# Tuning an antibody against an Asgard helix-turn-helix protein

How can one antibody complement a surface where acidic, basic and greasy side chains lie close together? Charges need partners to repay the cost of shedding water, while nonpolar groups need a snug fit. That is the problem posed by this site on an HTH crp-type domain-containing protein from the Asgard group, possibly shown as a single domain.

Target sequence: MTMIQELLLVNITKNCFSTYSSRLIFTLISKSDFCTRNELADWTGFSSITISRYVQEFGKASLIENAPGIVYLSDFGKKVFESLGDLFQKEIEIANNINYDL

Starting antibody Fv: VH: EVQLQESGPGLVQPSQSLSITCTVSGFSLSDYAVHWVRQSPGKGLEWLGVIEDDGDLYYNAAFISRLSISKDNSKSQVFFKMNSLQTNDTAIYFCVRIQTGERGFGYWGQGTLVTVSA VL: DVLMTQTPLSLPVSLGDQASISCRSSQTFQTSNGVNILEWYLQKPGQSPKLLIYKVSNRASGVPDRFSGSGSGTDFTLKISRVEAADLGVYYCFQVNKYTATFGGGTKLEIK

Predicted starting complex, target first:
């Protein structure tokens, strides 16, 4: 990993993944093929305002793609999730206990 | 009960603008996107665009130059405006929401017929 | 923009027949995970369209298993193994990609 790649991951972590809410929402998007903002709210219990704020922040950082009515992980977001896997370990466990296919 | 209802002008002359209001009930516009779809005998269903819960907009590329969508969350209203209508814009116009608990469209308005005729 | 072409435009069948409807896109529209956001809808006369299939092959709640979807790349198919009277109407494919969404032109399933 180059020094530039390490600095990018540090900045993304500080700007996008500083809270439990941000990490859980990103983990649920990352583990889904695609999802709606409504599914994210239902799965997490977070308000629609909270979901929309993080989705907008992830979009600005190019971590996700927005399409009509849905969100999904971008190629860059996939690399970030894989590179920062240890950061998301607790949220992965929580996500595995959520039956978000229903 | 989730409901959507369109209100439009019925008859429009060529080159004029179309304005349709979608009034929703049973859900908040801050929680759900509203899509616009039209249906005509010649082209069937056409997706026109969406206003997301947070106000983000996506438009079908064929309509982007003449279509605008907006909303007022406090009034539970979504506004559809399309400029420069021609006779081939004659269609039934729908506002549409996703089905509760599903990923596809499940709630459709009754539709409003818009006829473009000289 | 992604254009969706359905064939046939009209599909006459006898009850109990198998029916097959094709939807072809002008270009690929996969997510980063290789997923096609591709849906099938049935519109019965006088009714709004109802979702049958999402994500190419997943049946929506309450949809009988005689409906199956398949496909990849640019070619997608809806099959009905034993057509019933309740299955008659117009079928539409629908795709969502990064910037837009597109319906196919429709296929009318009707009695011979």
């Amino acid at each position: 990993m180059t020094m530039i790649q390490e600095l990018l991951l540090v900045n993304i972590t500080k700007n996008c993944f500083s809270t439990y809410s941000s990490r859980l929402i990103f983990t649920l998007i990352s583990k889904s093929d695609f999802c709606t903002r409504n599914e994210l709210a239902d799965w997490t219990g977070f308000s629609s305002i909270t979901i929309s704020r993080y989705v907008q922040e992830f979009g600005k950082a190019s971590l996700i793609e927005n399409a009509p009515g849905i969100v999904y992980l971008s190629d860059f977001g996939k690399k970030v999730f894989e590179s920062l896997g240890d950061l998301f370990q607790k949220e992965i466990e929580i996500a595995n206990n959520i039956n978000y296919d229903l | 009960e989730v409901q959507l209802q369109e209100s439009g002008p019925g008859l429009v002359q060529p080159s004029q603008s179309l304005s349709i209001t979608c009034t929703v009930s049973g859900f908040s516009l801050s929680d759900y996107a509203v899509h616009w779809v039209r249906q005509s005998p010649g082209k069937g269903l056409e997706w026109l665009g969406v206003i997301e819960d947070d106000g983000d907009l996506y438009y079908n590329a064929a309509f982007i130059s003449r279509l605008s969508i907006s909303k007022d969350n406090s009034k539970s209203q979504v506004f559809f405006k399309m400029n420069s209508l021609q006779t081939n814009d004659t269609a039934i116009y729908f506002c549409v929401r996703i089905q509760t608990g599903e990923r596809g469209f499940g709630y459709w308005g009754q539709g409003t017929l818009v006829t473009v005729s000289a | 923009d992604v254009l969706m072409t359905q064939t046939p435009l009209s599909l006459p069948v006898s009850l109990g027949d198998q029916a097959s409807i094709s939807c072809r896109s002008s270009q690929t529209f996969q997510t980063s995970n290789g997923v096609n956001i591709l849906e099938w809808y049935l519109q019965k006369p006088g009714q709004s369209p109802k979702l049958l299939i999402y994500k190419v092959s997943n049946r929506a709640s309450g949809v009988p298993d005689r409906f199956s979807g398949s496909g990849s790349g640019t070619d997608f198919t809806l099959k009905i193994s034993r057509v019933e009277a309740a299955d008659l109407g117009v079928y539409y494919c629908f795709q969502v990609n990064k910037y837009t969404a597109t319906f196919g032109g429709g296929t009318k399933l009707e009695i011979k």

All structures and binding outcomes here are computational estimates, and none has been measured. Numbering runs sequentially along each chain. Antibody residues are marked VH or VL, and the starting design is the current lead until a variant outperforms it.

## Round 1: VH H35V/VL K55H

VH His35 grazes target Pro68 and Gly69, while VL Lys55 forms a salt bridge with target Asp33 and rests on Phe34. What happens with valine and histidine in their places?

Result: Predicted affinity is far lower, and no reliable binding pose emerges. Histidine is shorter than lysine and mostly neutral, so it may forfeit the salt bridge, though either mutation could be responsible.

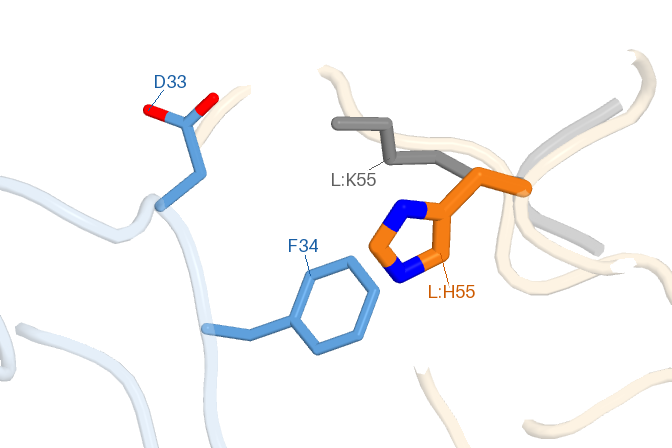
VL K55H near target Asp33 and Phe34, with the old side chain gray, the new one orange and target residues blue. Dashes in these pictures mark polar contacts in a single prediction; the text goes by what most predictions agree on, which may be fewer bonds.

## Round 2: VH Y32F/T100P

VH Tyr32 packs against target Asn38, and VH Thr100 has no steady partner. What follows from removing a hydroxyl and adding a proline?

Result: Predicted affinity increases, and both mutations enter the current lead. VH Phe32 still meets Asn38, while VH Pro100 makes no steady contact. VH Glu52 gains a salt bridge to target Arg37, although VH Asp31 loses a backbone hydrogen bond to Asn38. The benefit may be indirect and cannot be assigned to either mutation.

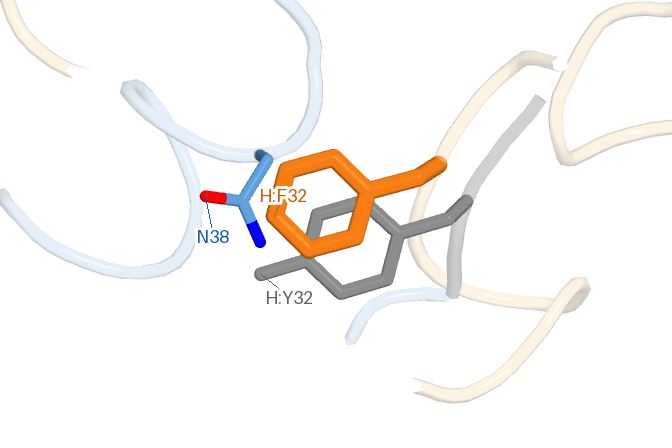
VH Y32F beside target Asn38.

## Round 3: VH E52G/VL N33Y

VH Glu52 pairs with target Arg37 and hydrogen-bonds to the target's Gly69 backbone. VL Asn33 brushes target Ser30, Ser32, Asp33 and Lys78. How does shrinking one and enlarging the other play out?

Result: The pair is expected to reduce affinity sharply, and the model finds no convincing pose. Glycine cannot reproduce glutamate's side-chain bonds, and tyrosine may crowd a polar edge.

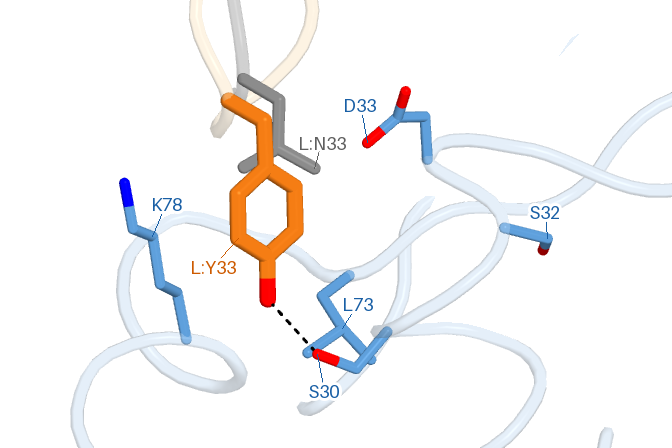
VL N33Y near target Ser30, Ser32, Asp33, Leu73 and Lys78.

## Round 4: VL T31D/V35K

VL Thr31 lies against target Tyr72, and VL Val35 against target Asp33 and Phe34. What do charges do here?

Result: By the model, this variant is much less likely to bind, and its placement is uncertain. Lysine might seem a partner for Asp33, but burying charges beside aromatic rings probably costs too much.

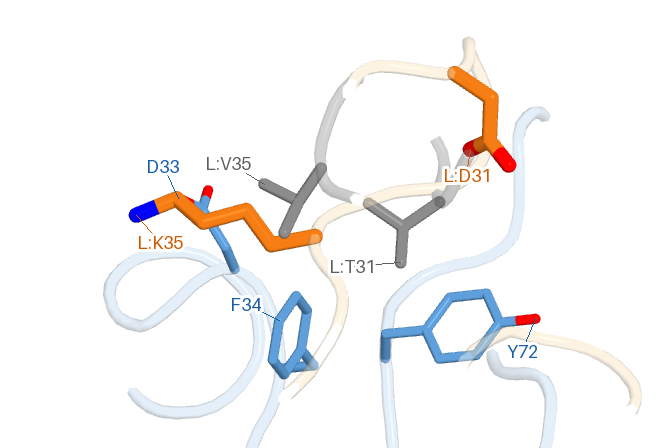
VL T31D/V35K with target Asp33, Phe34 and Tyr72.

## Round 5: VH Y58I/VL K98D

VH Tyr58 covers target Asn66, Ala67 and Pro68 and hydrogen-bonds to the Asn66 backbone. VL Lys98 forms a salt bridge with target Glu65. How do a branched side chain and a reversed charge fare?

Result: Predicted affinity decreases steeply. VH Ile58 keeps only Ala67 and Pro68. VL Asp98 hydrogen-bonds to target Tyr72 but sits close to Glu65, so repulsion is a likely contributor.

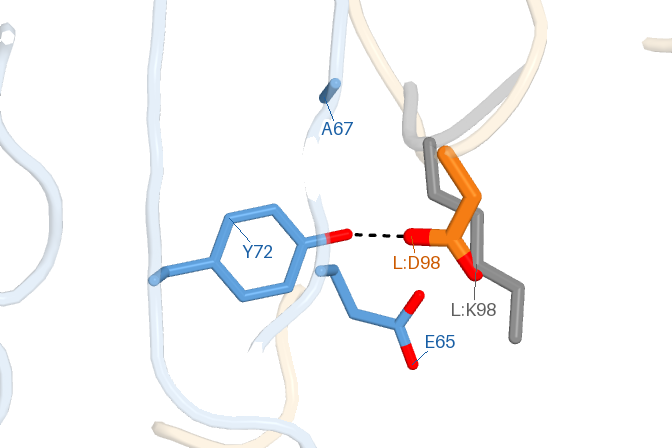
VL K98D among target Glu65, Ala67 and Tyr72.

## Round 6: VH D54N

VH Asp54 pairs with target Arg37 and hydrogen-bonds to target Gln56. Does its charge matter?

Result: Predicted affinity is about the same, so the current lead stays. VH Asn54 only skims target Arg37 and Ser52. The lost bonds apparently add little, perhaps because VH Glu52 and Asp53 already engage that arginine.

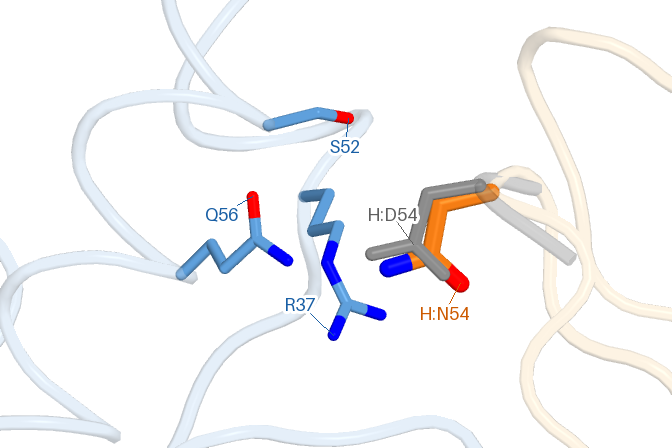
VH D54N near target Arg37, Ser52 and Gln56.

## Round 7: VH V50A/Y58L

VH Val50 and Tyr58 both press on target Pro68. What is the effect of trimming them together?

Result: Predicted affinity is lower. VH Ala50 has no steady contact, and VH Leu58 retains only Pro68, losing target Asn66 and Ala67. Thinner packing around the proline plausibly explains the decline.

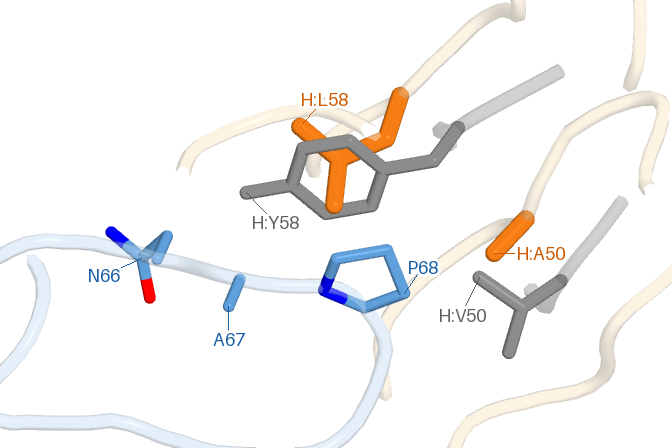
VH V50A/Y58L around target Asn66, Ala67 and Pro68.

## Round 8: VH Y58M

VH Tyr58 offers the target's Asn66–Pro68 stretch both a ring and a hydrogen bond. How does methionine compare?

Result: This mutation is expected to enhance affinity and joins the current lead. VH Met58 gives up Asn66 but holds Ala67 and Pro68, while VL Val96 gains contact with target Ile70. A flexible, unbranched chain may fit better than a rigid ring. The earlier isoleucine and leucine came with other mutations, so they are imperfect comparisons.

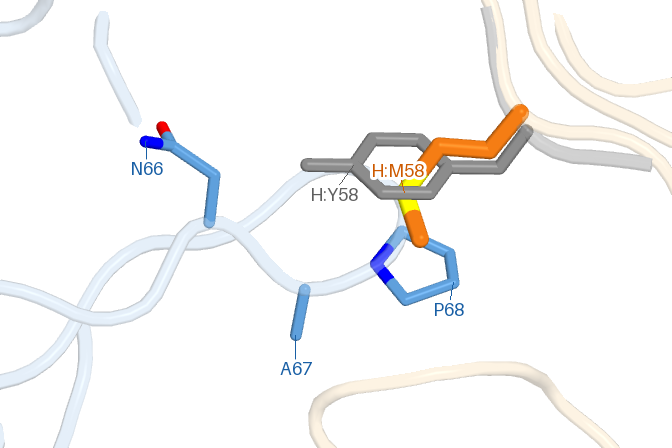
VH Y58M alongside target Asn66, Ala67 and Pro68.

## Round 9: VH D53Y/M58Y

VH Asp53 forms a salt bridge with target Arg37, and VH Met58 lies over target Ala67 and Pro68. What if both become tyrosine?

Result: Predicted affinity is much lower. VH Tyr53 touches target Arg37, Ser48 and Ser52 and hydrogen-bonds to the Ser48 backbone, while VH Tyr58 recovers its old contacts. Arg37 loses its bridges to VH positions 52 and 53 but gains one to VH Asp56. Undoing round 8 probably contributes, and the ring at 53 may disturb its neighbours.

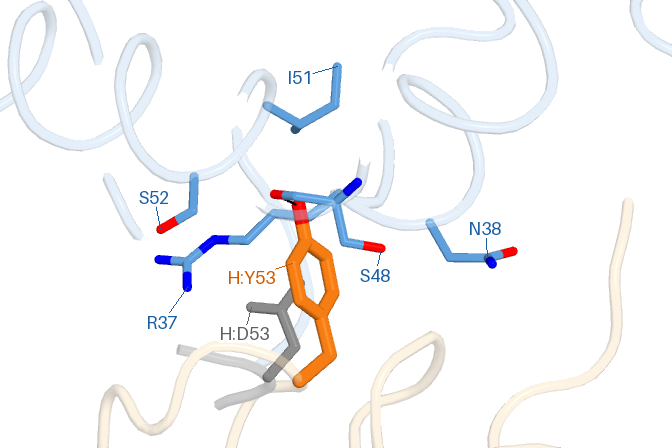
VH D53Y among target Arg37, Asn38, Ser48, Ile51 and Ser52.

## Round 10: VH D53S/VL T31F

VH Asp53 pairs with target Arg37, and VL Thr31 touches target Tyr72. What comes of placing serine at the first and phenylalanine at the second?

Result: The model rates this variant less likely to bind. VH Ser53 hardly reaches Arg37. VL Phe31 spreads over target Phe34, Ala67 and Tyr72, but VL Ser32 loses its hydrogen bond to the target's Leu73 backbone. The ring may displace its own loop, although the serine's share is unknown.

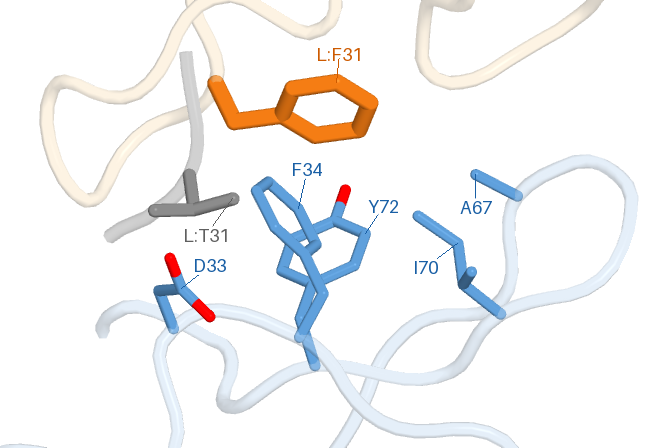
VL T31F with target Asp33, Phe34, Ala67, Ile70 and Tyr72.

## Round 11: VL V96I/K98F

VL Val96 contacts target Pro68 and Ile70, and VL Lys98 pairs with target Glu65. How does the site respond to more nonpolar bulk?

Result: Predicted affinity decreases. VL Ile96 keeps the same partners, while VL Phe98 leans on Glu65 without balancing its charge. Together with round 5, this suggests that the lysine's positive charge is useful.

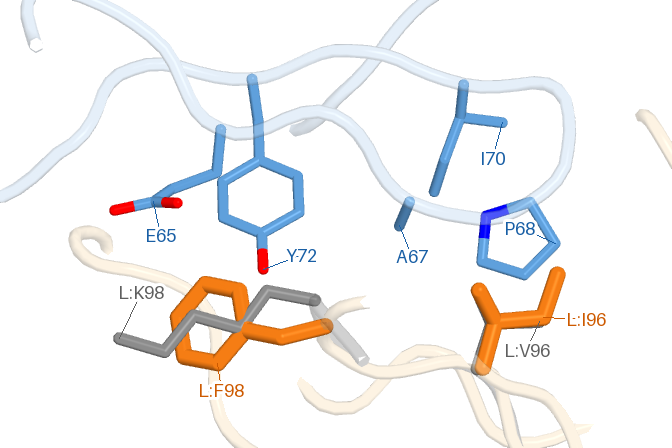
VL V96I/K98F near target Glu65, Ala67, Pro68, Ile70 and Tyr72.

## Round 12: VH D31L

VH Asp31 hydrogen-bonds to target Ser48. What changes with leucine, which is similar in shape but nonpolar?

Result: Predicted affinity is essentially unchanged, and the mutation is not kept. VH Leu31 only glances off target Asn38 and Ser48. Water may replace the lost bond at little cost.

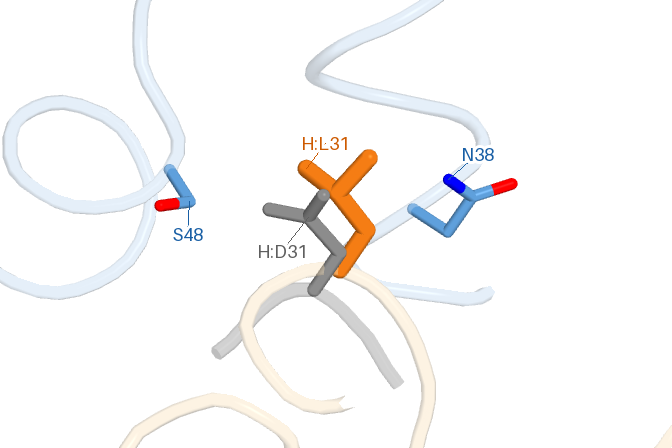
VH D31L beside target Asn38 and Ser48.

## Round 13: VH R103G

VH Arg103 lies along target Phe34, Cys35 and Glu39, hydrogen-bonding to the Phe34 backbone and forming a salt bridge with Glu39. What happens without its side chain?

Result: The mutation is expected to reduce affinity. VH Gly103 makes only faint contact with Phe34, and VL Val35 also slips off that ring. Arginine appears valuable because it supplies packing, hydrogen bonding and charge at once.

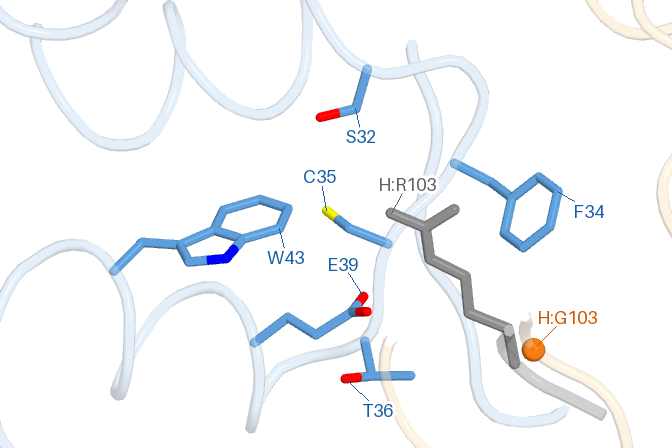
VH R103G near target Ser32, Phe34, Cys35, Thr36, Glu39 and Trp43.

## Round 14: VH D53R/P100S

VH Asp53 pairs with target Arg37, while VH Pro100 lightly touches target Glu39 and Leu102. What does a charge reversal do alongside a more flexible loop residue?

Result: Predicted affinity holds roughly steady, leaving the current lead in place. VH Arg53 packs against Arg37 and hydrogen-bonds to target Ser48, while VH Ser100 just reaches target Asn38. The new contacts may offset the lost salt bridge, so an acid at 53 seems replaceable.

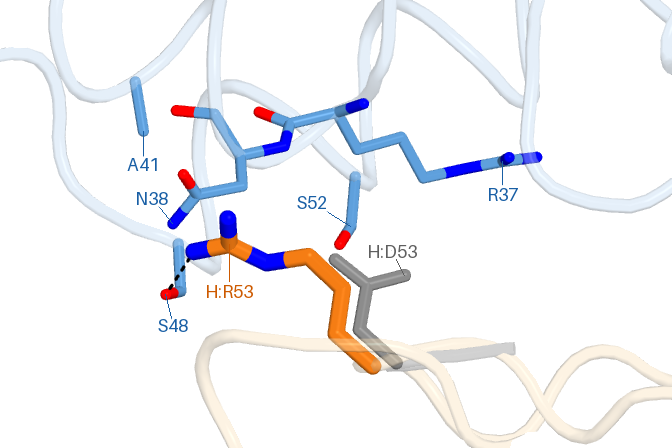
VH D53R among target Arg37, Asn38, Ala41, Ser48 and Ser52.

## Round 15: VH R103V/VL I37H

VH Arg103 engages target Phe34, Cys35 and Glu39, and VL Ile37 also packs on Phe34. Can valine and histidine fill these roles?

Result: Predicted affinity is far lower, with no dependable pose. Valine lacks arginine's reach and charge, and histidine brings polarity to a nonpolar contact. Disturbing Phe34 from two sides may compound the loss.

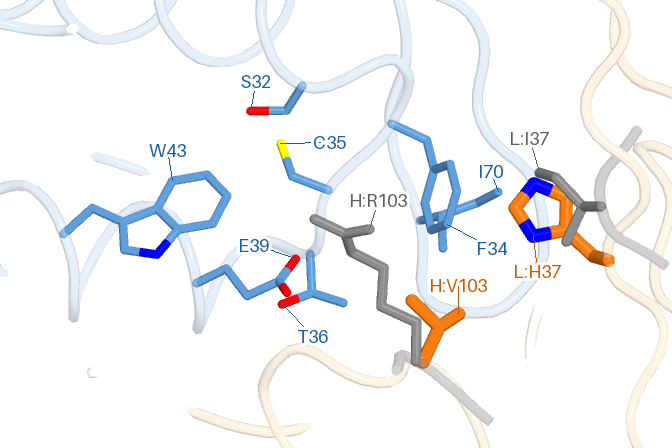
VH R103V/VL I37H around target Ser32, Phe34, Cys35, Thr36, Glu39, Trp43 and Ile70.

## Round 16: VL T31I/A101T

VL Thr31 rests on target Tyr72, and VL Ala101 scarcely meets target Pro68. What does a modest enlargement of each bring?

Result: Predicted affinity is higher, and both mutations pass into the current lead. VL Ile31 spans target Phe34 and Tyr72, and VL Thr101 packs against Pro68, although VL Val96 loses that proline and target Ile70. The VL Ser32 hydrogen bond lost in round 10 survives. Both mutations plausibly fill gaps, but neither is tested alone.

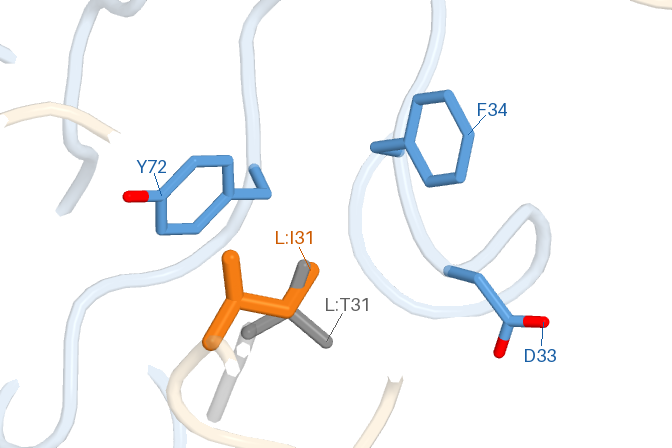
VL T31I with target Asp33, Phe34 and Tyr72.

## Round 17: VL I37L

VL Ile37 sits against target Phe34. Does moving one methyl branch make a difference?

Result: Predicted affinity decreases sharply. VL Leu37 still touches Phe34, but VH Pro100 and Gly101 lose contact with target Glu39, and VH Ile98 shifts from target Gly69 to Thr36. The local contact does not explain so large a drop; isoleucine's shape may help position the VH loop.

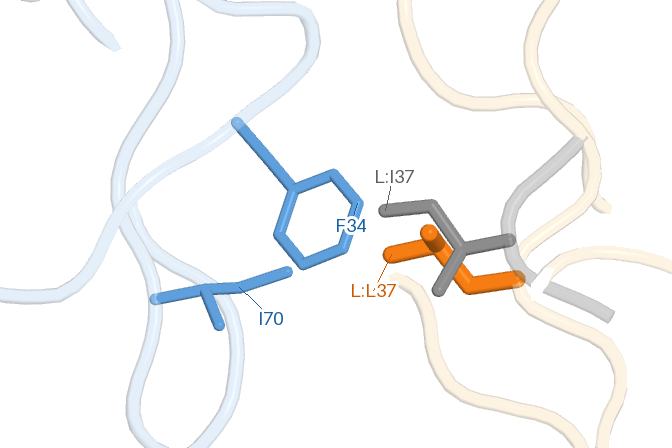
VL I37L beside target Phe34 and Ile70.

## What this target wants

The best design comes from round 16 and carries VH Y32F/Y58M/T100P and VL T31I/A101T. Its predicted affinity is far higher than the starting antibody's, and its interface is modelled with confidence.

Final sequence: VH: EVQLQESGPGLVQPSQSLSITCTVSGFSLSDFAVHWVRQSPGKGLEWLGVIEDDGDLMYNAAFISRLSISKDNSKSQVFFKMNSLQTNDTAIYFCVRIQPGERGFGYWGQGTLVTVSA VL: DVLMTQTPLSLPVSLGDQASISCRSSQTFQISNGVNILEWYLQKPGQSPKLLIYKVSNRASGVPDRFSGSGSGTDFTLKISRVEAADLGVYYCFQVNKYTTTFGGGTKLEIK

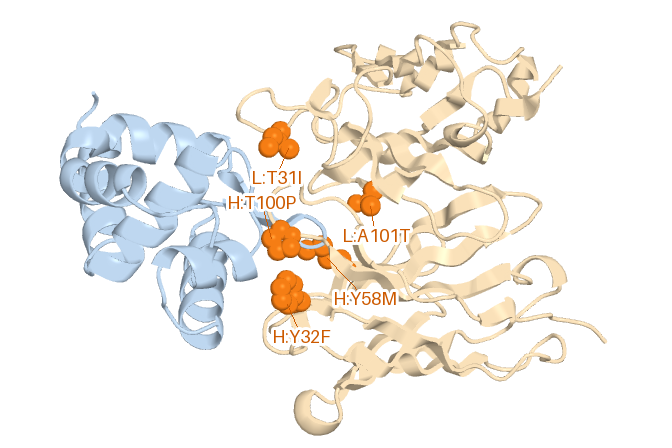
The final complex, with the target pale blue, the antibody pale orange and side chains that differ from the start as orange spheres.

The predictions favor close, mostly nonpolar packing at two places. Target Phe34 and Tyr72 suit the branched side chains of VL Ile31, Val35 and Ile37. Target Pro68 suits flexible VH Met58, accompanied by VH His35, Trp47 and Val50 and VL Thr101.

They also favor long, positive side chains facing the target's acids: VH Arg103 at Glu39, VL Lys98 at Glu65 and VL Lys55 at Asp33. Only the arginine is tested alone. VH Glu52, which bonds to the target's Gly69 backbone, also looks worth keeping, while VH positions 31, 53 and 54 tolerate some substitutions.

The model argues against new charges beside the target's aromatic rings, an acid facing Glu65, thinner packing on Pro68, and even a leucine in place of VL Ile37.